Substitutions in an antibody Fv against a DUF4258 protein

The target is a DUF4258 domain-containing protein from Propionibacteriaceae.

Target sequence: MKLKLTQAARKHRIGAARIAHVVSTSQPTVGVRPSGEPEYYWIGGDDRGLELEIVGVLVQTDGEPTMLIIHAMPTALRRK

Starting Fv, with each chain numbered sequentially: VH: QVQLQESGPGLVAPSQSLSITCTVSGFLLANSVINWVRQPPGKGLEWLGMITINGIAKYNSALKSRLSISKDNSKSQVFLKMNSLHTDDTARYYCARSIDEILQYWGQGTTLTVSS VL: DIVLTQSPASLSASVGETVTITCRASGNIKLALAWYQQKQGKSPQLLVYYVDLLEDGVPSRFSGSGSGTQYSLKINSLQPEDFGSYYCQHGYNLPLTFGGGTKLEIK

Co-folded model of the target and the binder:
């Protein structure tokens, strides 16, 4: 599975490796968008032990699934 | 391998109804959002509506009173119906699969001419 | 409904030139902006989504930028195969709407 980061996901300058770690090591909560499409939520520690919140959607291109990361930030910033 | 193909009547008189079928293959319709888009000759693209994964249709408000979108997952088909046709409805009609409101795969389109 | 105003409506350019097409939204679309290429007689094809992400197989000479209500598509080192029409489209809310299109003619 490929990861791609939107401009919105890059807003807090969290690197792709940190996001990949959370995605690969945490179980997502699955929401439903108005279209009926699934939306994936992770809250978990990155490779430094810092807690991130991440939102993604699956996009399929040329038969290879891609998780498109549309939001990523430290949970500490959300609470403030 | 993802394919969408539209088929429709080609020529229709004003005040009659349009019915176009989108047949899909290479993916499960039951897990997909399908949109309808039209393009009048020499002009731009207009979104008509979509059908959600759960079979709920959503419409462009300008055309909502005349449109009906439905599907049959077992046949891999999506249907567009438009009533009370005008000559302004002359266009190429496309079905397109979207992911997160991004129209990633398009059919070839079918031309509708509304003329007396 | 969000209206996308695309400019220019048409342009001509030579091979090797750089061109920029703009798309202005009547309200904030929160980066939910895609670009499509349509060659004469063909269906639209996705080029760019979420402002600046290229669809697989799209050459790196295409790039997107923007935020809020102002967005652009840039084509560096224009090639003969880039001839056709270009449309922006927002996916922020319903209805989905498209820009009026830009017809690119290669000299």
């Amino acid at each position: 599975m490929k990861l791609k980061l939107t401009q919105a996901a890059r807003k807090h300058r969290i690197g792709a490796a940190r996001i990949a770690h959370v995605v690969s090591t945490s179980q997502p909560t699955v929401g439903v968008r108005p279209s009926g499409e699934p939306e994936y939520y992770w809250i978990g520690g990155d490779d430094r032990g810092l807690e991130l919140e991440i939102v993604g959607v699956l996009v399929q291109t040329d038969g290879e699934p891609t998780m498109l990361i549309i939001h990523a930030m430290p949970t500490a910033l959300r609470r403030k | 391998q993802v394919q969408l193909q539209e088929s429709g009547p080609g020529l229709v008189a004003p005040s009659q109804s349009l019915s176009i079928t989108c047949t899909v293959s290479g993916f499960l319709l039951a897990n997909s959002v399908i949109n309808w888009v039209r393009q009048p000759p020499g002009k731009g693209l207009e979104w008509l509506g979509m059908i959600t994964i759960n079979g709920i249709a959503k419409y462009n408000s300008a055309l909502k009173s005349r449109l009906s979108i439905s599907k049959d997952n077992s046949k891999s088909q999506v249907f567009l119906k438009m009533n009370s046709l005008h000559t302004d409805d002359t266009a190429r009609y496309y079905c397109a699969r979207s992911i997160d409101e991004i129209l990633q795969y398009w059919g070839q389109g079918t031309t509708l001419t509304v003329s007396s | 409904d969000i209206v996308l105003t695309q400019s220019p409506a048409s342009l001509s350019a030579s091979v090797g030139e750089t061109v920029t097409i703009t798309c202005r939204a009547s309200g904030n679309i929160k980066l939910a902006l895609a670009w499509y290429q349509q060659k004469q007689g063909k269906s639209p094809q996705l080029l760019v989504y979420y402002v600046d992400l290229l669809e697989d197989g799209v050459p790196s000479r295409f790039s997107g930028s923007g935020s809020g209500t102002q967005y652009s598509l840039k084509i560096n080192s224009l090639q003969p195969e880039d001839f056709g029409s270009y449309y922006c489209q927002h996916g922020y809310n319903l209805p989905l709407t498209f820009g009026g299109g830009t017809k690119l003619e290669i000299k």

All structures and outcomes here are computed predictions for the binding interface, not measurements.

Step 1 is L:L31Y (H: and L: mark the binder's heavy and light chains; target residues have no prefix). In CDR-L1, L:Leu31 rests against the helical Gln7 and Ala8. The substitution is computed to be highly favorable and gives the new running best. Tyrosine keeps the same partners, perhaps covering them more fully. Some benefit may be indirect, since H:Glu101 gains a salt bridge to Arg33 and a hydrogen bond to Ser35.

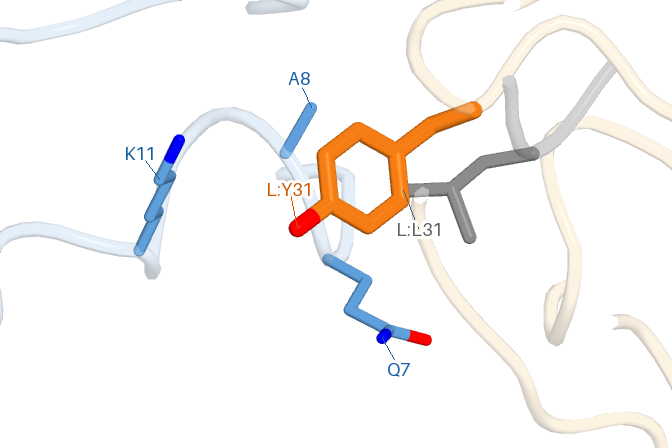
L:L31Y beside Gln7, Ala8 and Lys11, with the old side chain gray, the new one orange and target residues blue. Here and below, any dashes link polar atoms that lie close in one sampled model; a bond that most other predictions lack is treated as absent in the text.

Step 2 combines L:Y49L, L:D52S and L:L53I. The framework residue L:Tyr49 grazes Lys4, Thr61 and Leu68, while in CDR-L2 L:Asp52 pairs with Arg10 and L:Leu53 lies against Thr6. Predicted binding is reduced, so the running best stands. Isoleucine still meets Thr6, but leucine only brushes Leu68 and serine forfeits the salt bridge. That lost charge pair is a plausible cause, though it is not tested alone.

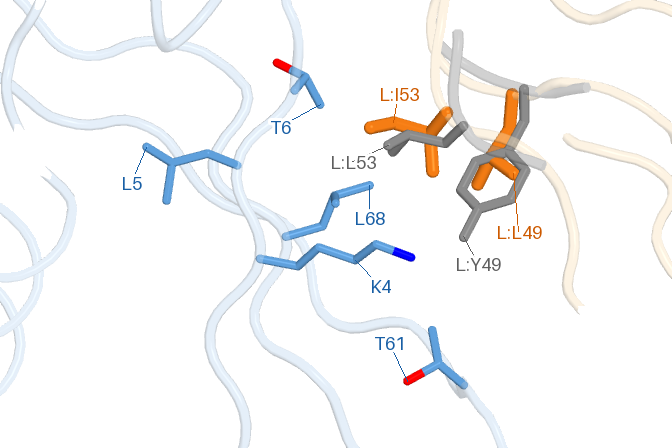
L:L53I and L:Y49L with Lys4, Leu5, Thr6, Thr61 and Leu68.

Step 3 makes H:V33N in CDR-H1, where valine sits against Ser35 and Glu37. The variant is predicted to bind much worse and is dropped. Asparagine hydrogen-bonds to Glu37 and the Ser35 backbone, but H:Ile53 loses its own backbone bond to Ser35. The new polar contacts seem to disturb the loop's fit, and may not repay the cost of stripping water from an amide.

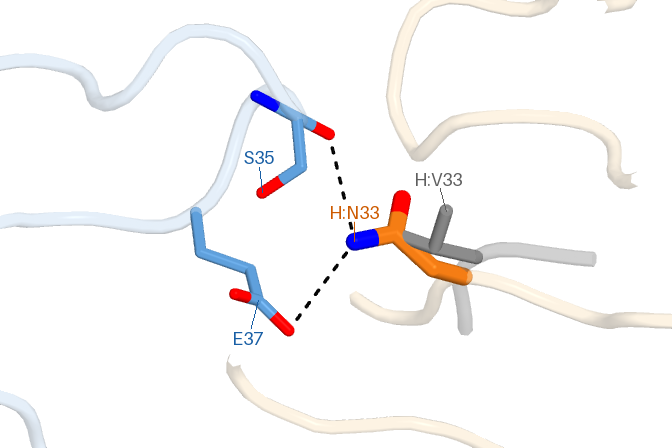
H:V33N next to Ser35 and Glu37.

Step 4 tries L:Y31F, L:Y49E and L:D56Y. L:Tyr31 covers Gln7 and Ala8, L:Tyr49 lightly meets Lys4, Thr61 and Leu68, and L:Asp56 bonds to the backbone of Asp62, close to its negative charge. By the model, this design is far less likely to bind, and it is discarded. It cannot be placed reliably on the target, so there are no contacts to show which substitution is responsible.

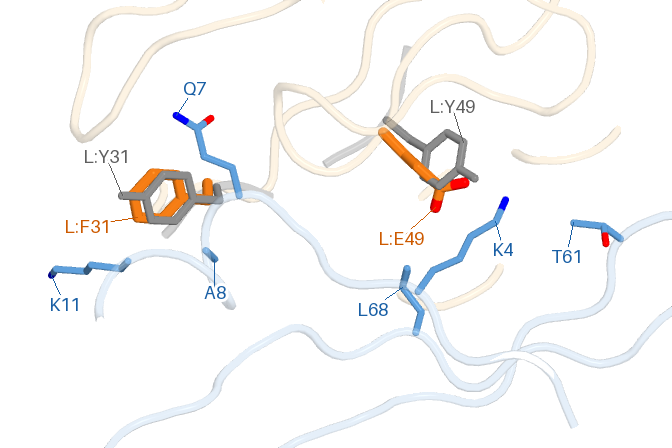
L:Y31F and L:Y49E with Lys4, Gln7, Ala8, Lys11, Thr61 and Leu68.

Step 5 brings together H:D100E, L:Y50I and L:D56S. In CDR-H3, H:Asp100 pairs with Arg33, touches Val57 and makes a backbone hydrogen bond with Glu37. L:Tyr50 spans Thr6, Leu68 and Ile70, and L:Asp56 bonds to the Asp62 backbone. The set is inferior by the score and is not kept. Serine hydrogen-bonds to Asp62, but the longer glutamate loses Arg33 and approaches the like-charged Glu37, and isoleucine reaches only Thr6. Either loss could matter, as could the disappearance of the L:Asp52 salt bridge to Arg10.

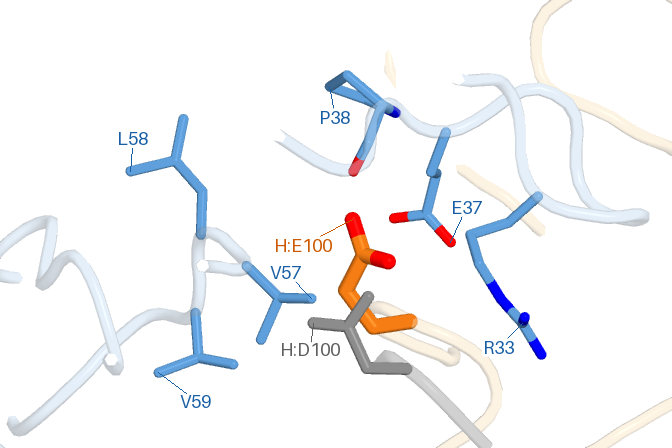
H:D100E among Arg33, Glu37, Pro38, Val57, Leu58 and Val59.

Step 6 consists of H:E101D, L:Y31W and L:G91S. H:Glu101 binds Arg33 and Ser35 while lying near Glu37, L:Tyr31 rests on Gln7 and Ala8, and L:Gly91 in CDR-L3 skims Arg33. Predicted binding falls sharply, leaving the running best in place. No dependable arrangement of the complex emerges, and this step alone cannot separate the effects.

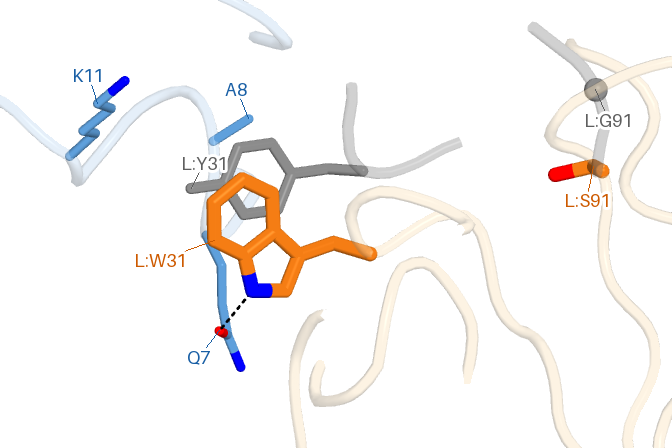
L:Y31W and L:G91S, shown with Gln7, Ala8 and Lys11.

Step 7 takes H:E101D by itself, shortening the side chain that reaches Arg33 and Ser35. This is computed to be strongly unfavorable and is rejected. Again the model finds no trustworthy pose. Aspartate keeps the charge but is a methylene shorter, so reach probably matters here. This substitution could account for step 6 on its own, leaving the tryptophan and serine unjudged.

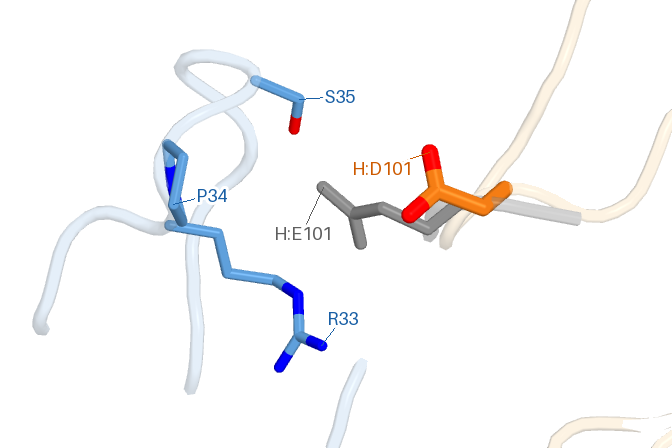
H:E101D near Arg33, Pro34 and Ser35.

Step 8 introduces H:S98T, H:D100H and L:Y31E. H:Ser98 is in marginal contact with Glu37, H:Asp100 engages Arg33, Glu37 and Val57, and L:Tyr31 lies over Gln7 and Ala8. The design is predicted to bind better and becomes the running best. Threonine remains marginal. Histidine trades the salt bridge for a hydrogen bond and packing against Arg33, keeping the other contacts, while glutamate hydrogen-bonds to Gln7 and the Ala8 backbone. A ring against the arginine and polar bonds to the helix may both help, but neither is isolated.

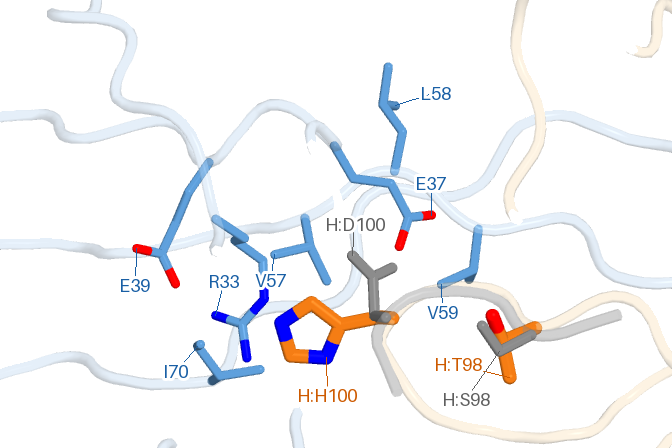
H:D100H and H:S98T with Arg33, Glu37, Glu39, Val57, Leu58, Val59 and Ile70.

Step 9 applies H:I99V, H:Y105I and L:A32R. H:Ile99 leans on Val59, H:Tyr105 just reaches Gln60, and L:Ala32 has no persistent partner. Predicted binding is improved, and all three pass into the running best. Valine keeps the Val59 contact, isoleucine grazes Asp62, and arginine sits near Arg33, which would ordinarily repel it. These contacts do not explain the gain. A small shift in fit might, as H:Arg97 now bonds to the Gln60 backbone and L:Val51 and L:Asp52 settle against Gln7.

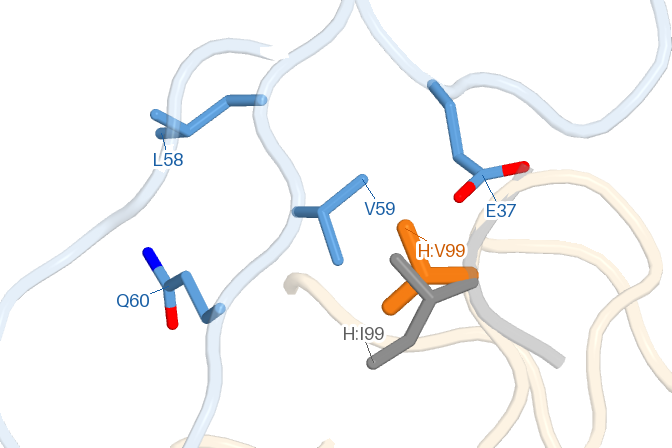
H:I99V with Glu37, Leu58, Val59 and Gln60.

Step 10 tests H:T52D, L:V51I and L:L54D. H:Thr52 in CDR-H2 touches Ser35, L:Val51 touches Gln7, and the L:Leu54 backbone hydrogen-bonds to Lys4. Predicted binding is essentially unchanged, and the running best is retained. Each replacement keeps its predecessor's contact. At L:54 this makes sense, because a main-chain bond needs no particular side chain.

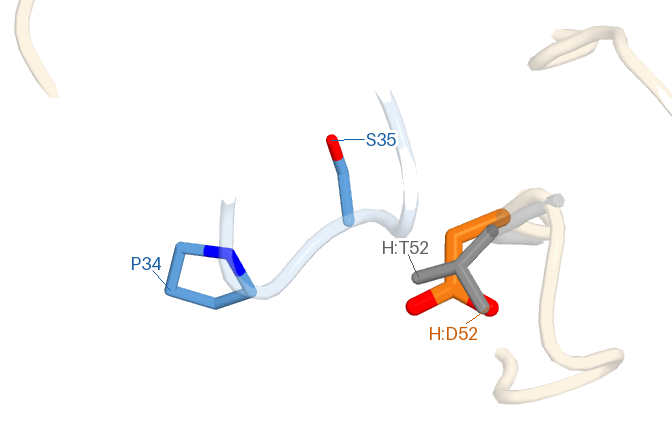
H:T52D beside Pro34 and Ser35.

Step 11 joins H:R97Q, L:R32P and L:L53Y. H:Arg97 bonds to the Gln60 backbone, L:Arg32 is near Arg33, and L:Leu53 lies along Leu5 and Thr6. The combination is far inferior by the score and is set aside. Tyrosine packs against Lys4, Leu5 and Leu68 and hydrogen-bonds to Arg10 and the Leu5 backbone, but glutamine and proline make no lasting target contact. Removing the arginines, or constraining CDR-L1 with proline, may outweigh whatever the tyrosine offers.

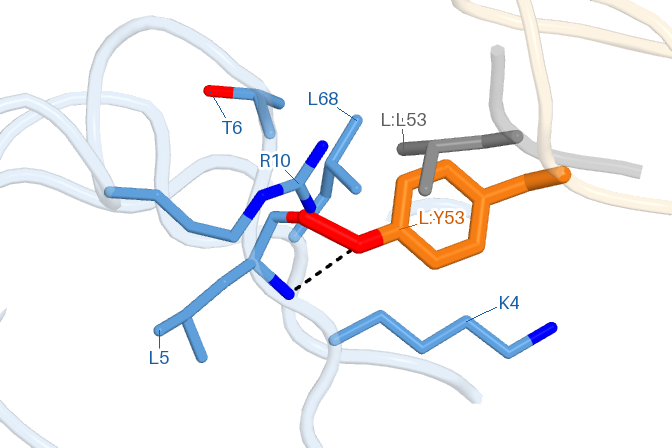
L:L53Y with Lys4, Leu5, Thr6, Arg10 and Leu68.

Step 12 makes H:V33P, H:I105V and L:Y50R. H:Val33 contacts Glu37, H:Ile105 brushes Asp62, and L:Tyr50 covers Thr6, Leu68 and Ile70. The model rates this variant less likely to bind, so it goes no further. Proline preserves the Glu37 contact, valine falls short of the target, and arginine keeps only Thr6. As in step 5, the nonpolar Leu68 and Ile70 lose their aromatic partner, a likely contributor.

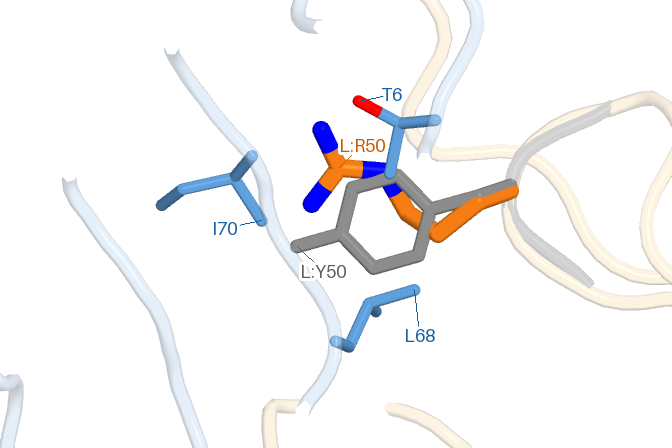
L:Y50R near Thr6, Leu68 and Ile70.

Step 13 is the single substitution L:R32T, replacing the arginine that lies close to Arg33. It is computed to be unfavorable, and arginine stays. Threonine has no stable target contact. Relieving the apparent repulsion therefore does not help, and the contacts do not say why. The arginine might support neighboring binder loops or offset nearby acidic side chains.

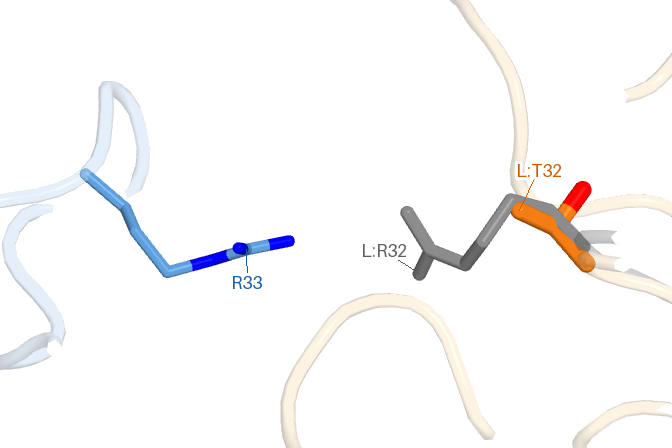
L:R32T and the target's Arg33.

Step 14 combines H:T52I, L:E55S and L:D56I. H:Thr52 meets Ser35, L:Glu55 skims Thr61, and L:Asp56 now forms salt bridges with Lys2 and Lys4. Predicted binding is greatly reduced, and the running best holds. H:Ile52 still touches Ser35, but its neighbor H:Ile53 loses its hold on Ser35, Gly36 and Glu37. Serine loses target contact, and L:Ile56 rests on Asp62 with no charge to offer the lysines. Both the displaced loop and the missing salt bridges may contribute.

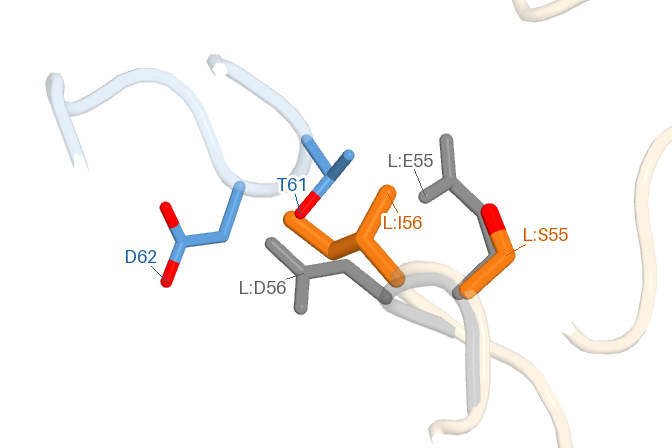
L:D56I and L:E55S with Thr61 and Asp62, the earlier binder superimposed on the new pose.

Step 15 is H:K58Y, at a CDR-H2 lysine with no regular target contact. The substitution is computed to be roughly neutral and is not adopted. Tyrosine also stays clear of the target, probably too far away to matter.

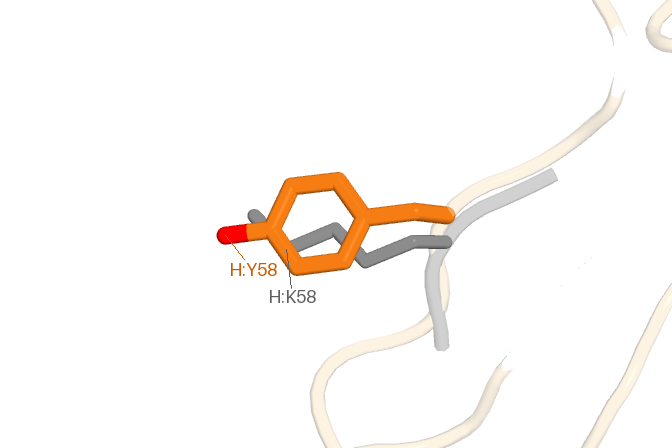
H:K58Y, with no target residue near enough to draw.

Step 16 tries H:I53M, H:H100D and L:Y50N. H:Ile53 bonds backbone to backbone with Ser35 and lies against Gly36 and Glu37. H:His100 engages Arg33, Glu37 and Val57, and L:Tyr50 spans Thr6, Leu68 and Ile70. This design is predicted to bind far worse and is not carried forward. Methionine keeps the isoleucine's contacts. Aspartate regains its salt bridge to Arg33 but gives up the packing, while H:Glu101 loses its bridge, suggesting that the acids compete here. Asparagine leaves Leu68 and Ile70, another possible cost.

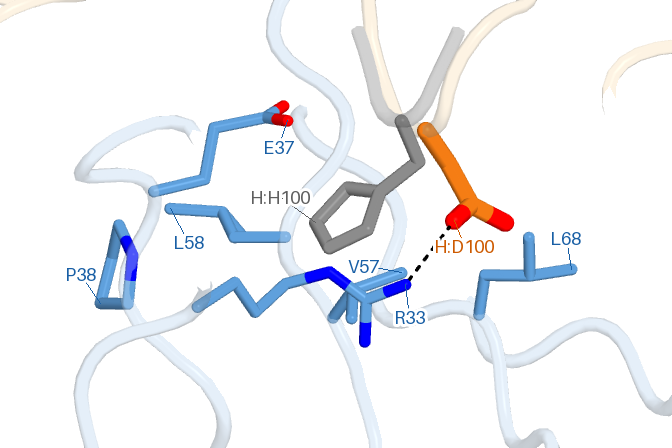
H:H100D among Arg33, Glu37, Pro38, Val57, Leu58 and Leu68.

The overall best is the step 9 design, which has a confidently modelled interface and is predicted to bind far better than the start. It carries H:S98T, H:I99V, H:D100H, H:Y105I, L:L31E and L:A32R.

Final Fv: VH: QVQLQESGPGLVAPSQSLSITCTVSGFLLANSVINWVRQPPGKGLEWLGMITINGIAKYNSALKSRLSISKDNSKSQVFLKMNSLHTDDTARYYCARTVHEILQIWGQGTTLTVSS VL: DIVLTQSPASLSASVGETVTITCRASGNIKERLAWYQQKQGKSPQLLVYYVDLLEDGVPSRFSGSGSGTQYSLKINSLQPEDFGSYYCQHGYNLPLTFGGGTKLEIK

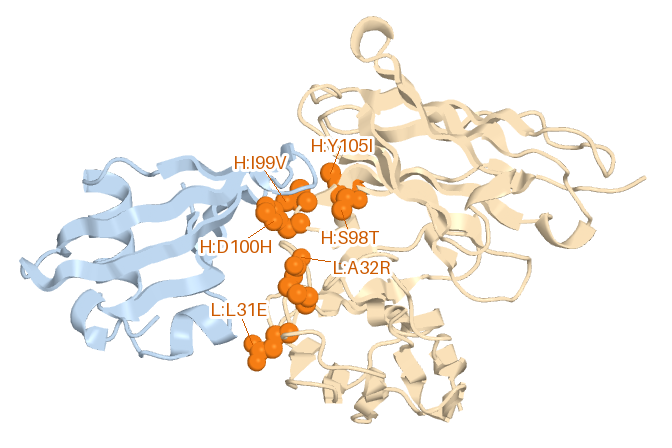
The final complex, with the target pale blue, the binder pale orange and side chains that differ from the start as orange spheres.

Around Arg33 to Glu37, the predictions favor a full-length glutamate at H:101, valine over asparagine at H:33, and an intact backbone bond from H:53 to Ser35. Arginine at L:32 is preferred to threonine despite its charge. These side-chain preferences rest on single substitutions. Grouped substitutions also point to histidine at H:100 against Arg33 and Val57, a small nonpolar residue at H:99 against Val59, and arginine at H:97 reaching the Gln60 backbone.

On the light chain, the predictions favor tyrosine over leucine at L:31, and the best design uses glutamate there to hydrogen-bond with Gln7. They also lean toward tyrosine at L:50 over Leu68 and Ile70, and aspartates at L:52 and L:56 facing Arg10 and the Lys2 and Lys4 pair, although these positions are only changed in groups. The computed results argue against shortening H:Glu101, stripping that aromatic cover or those acids, and adding hydrogen bonds at the expense of an existing backbone fit.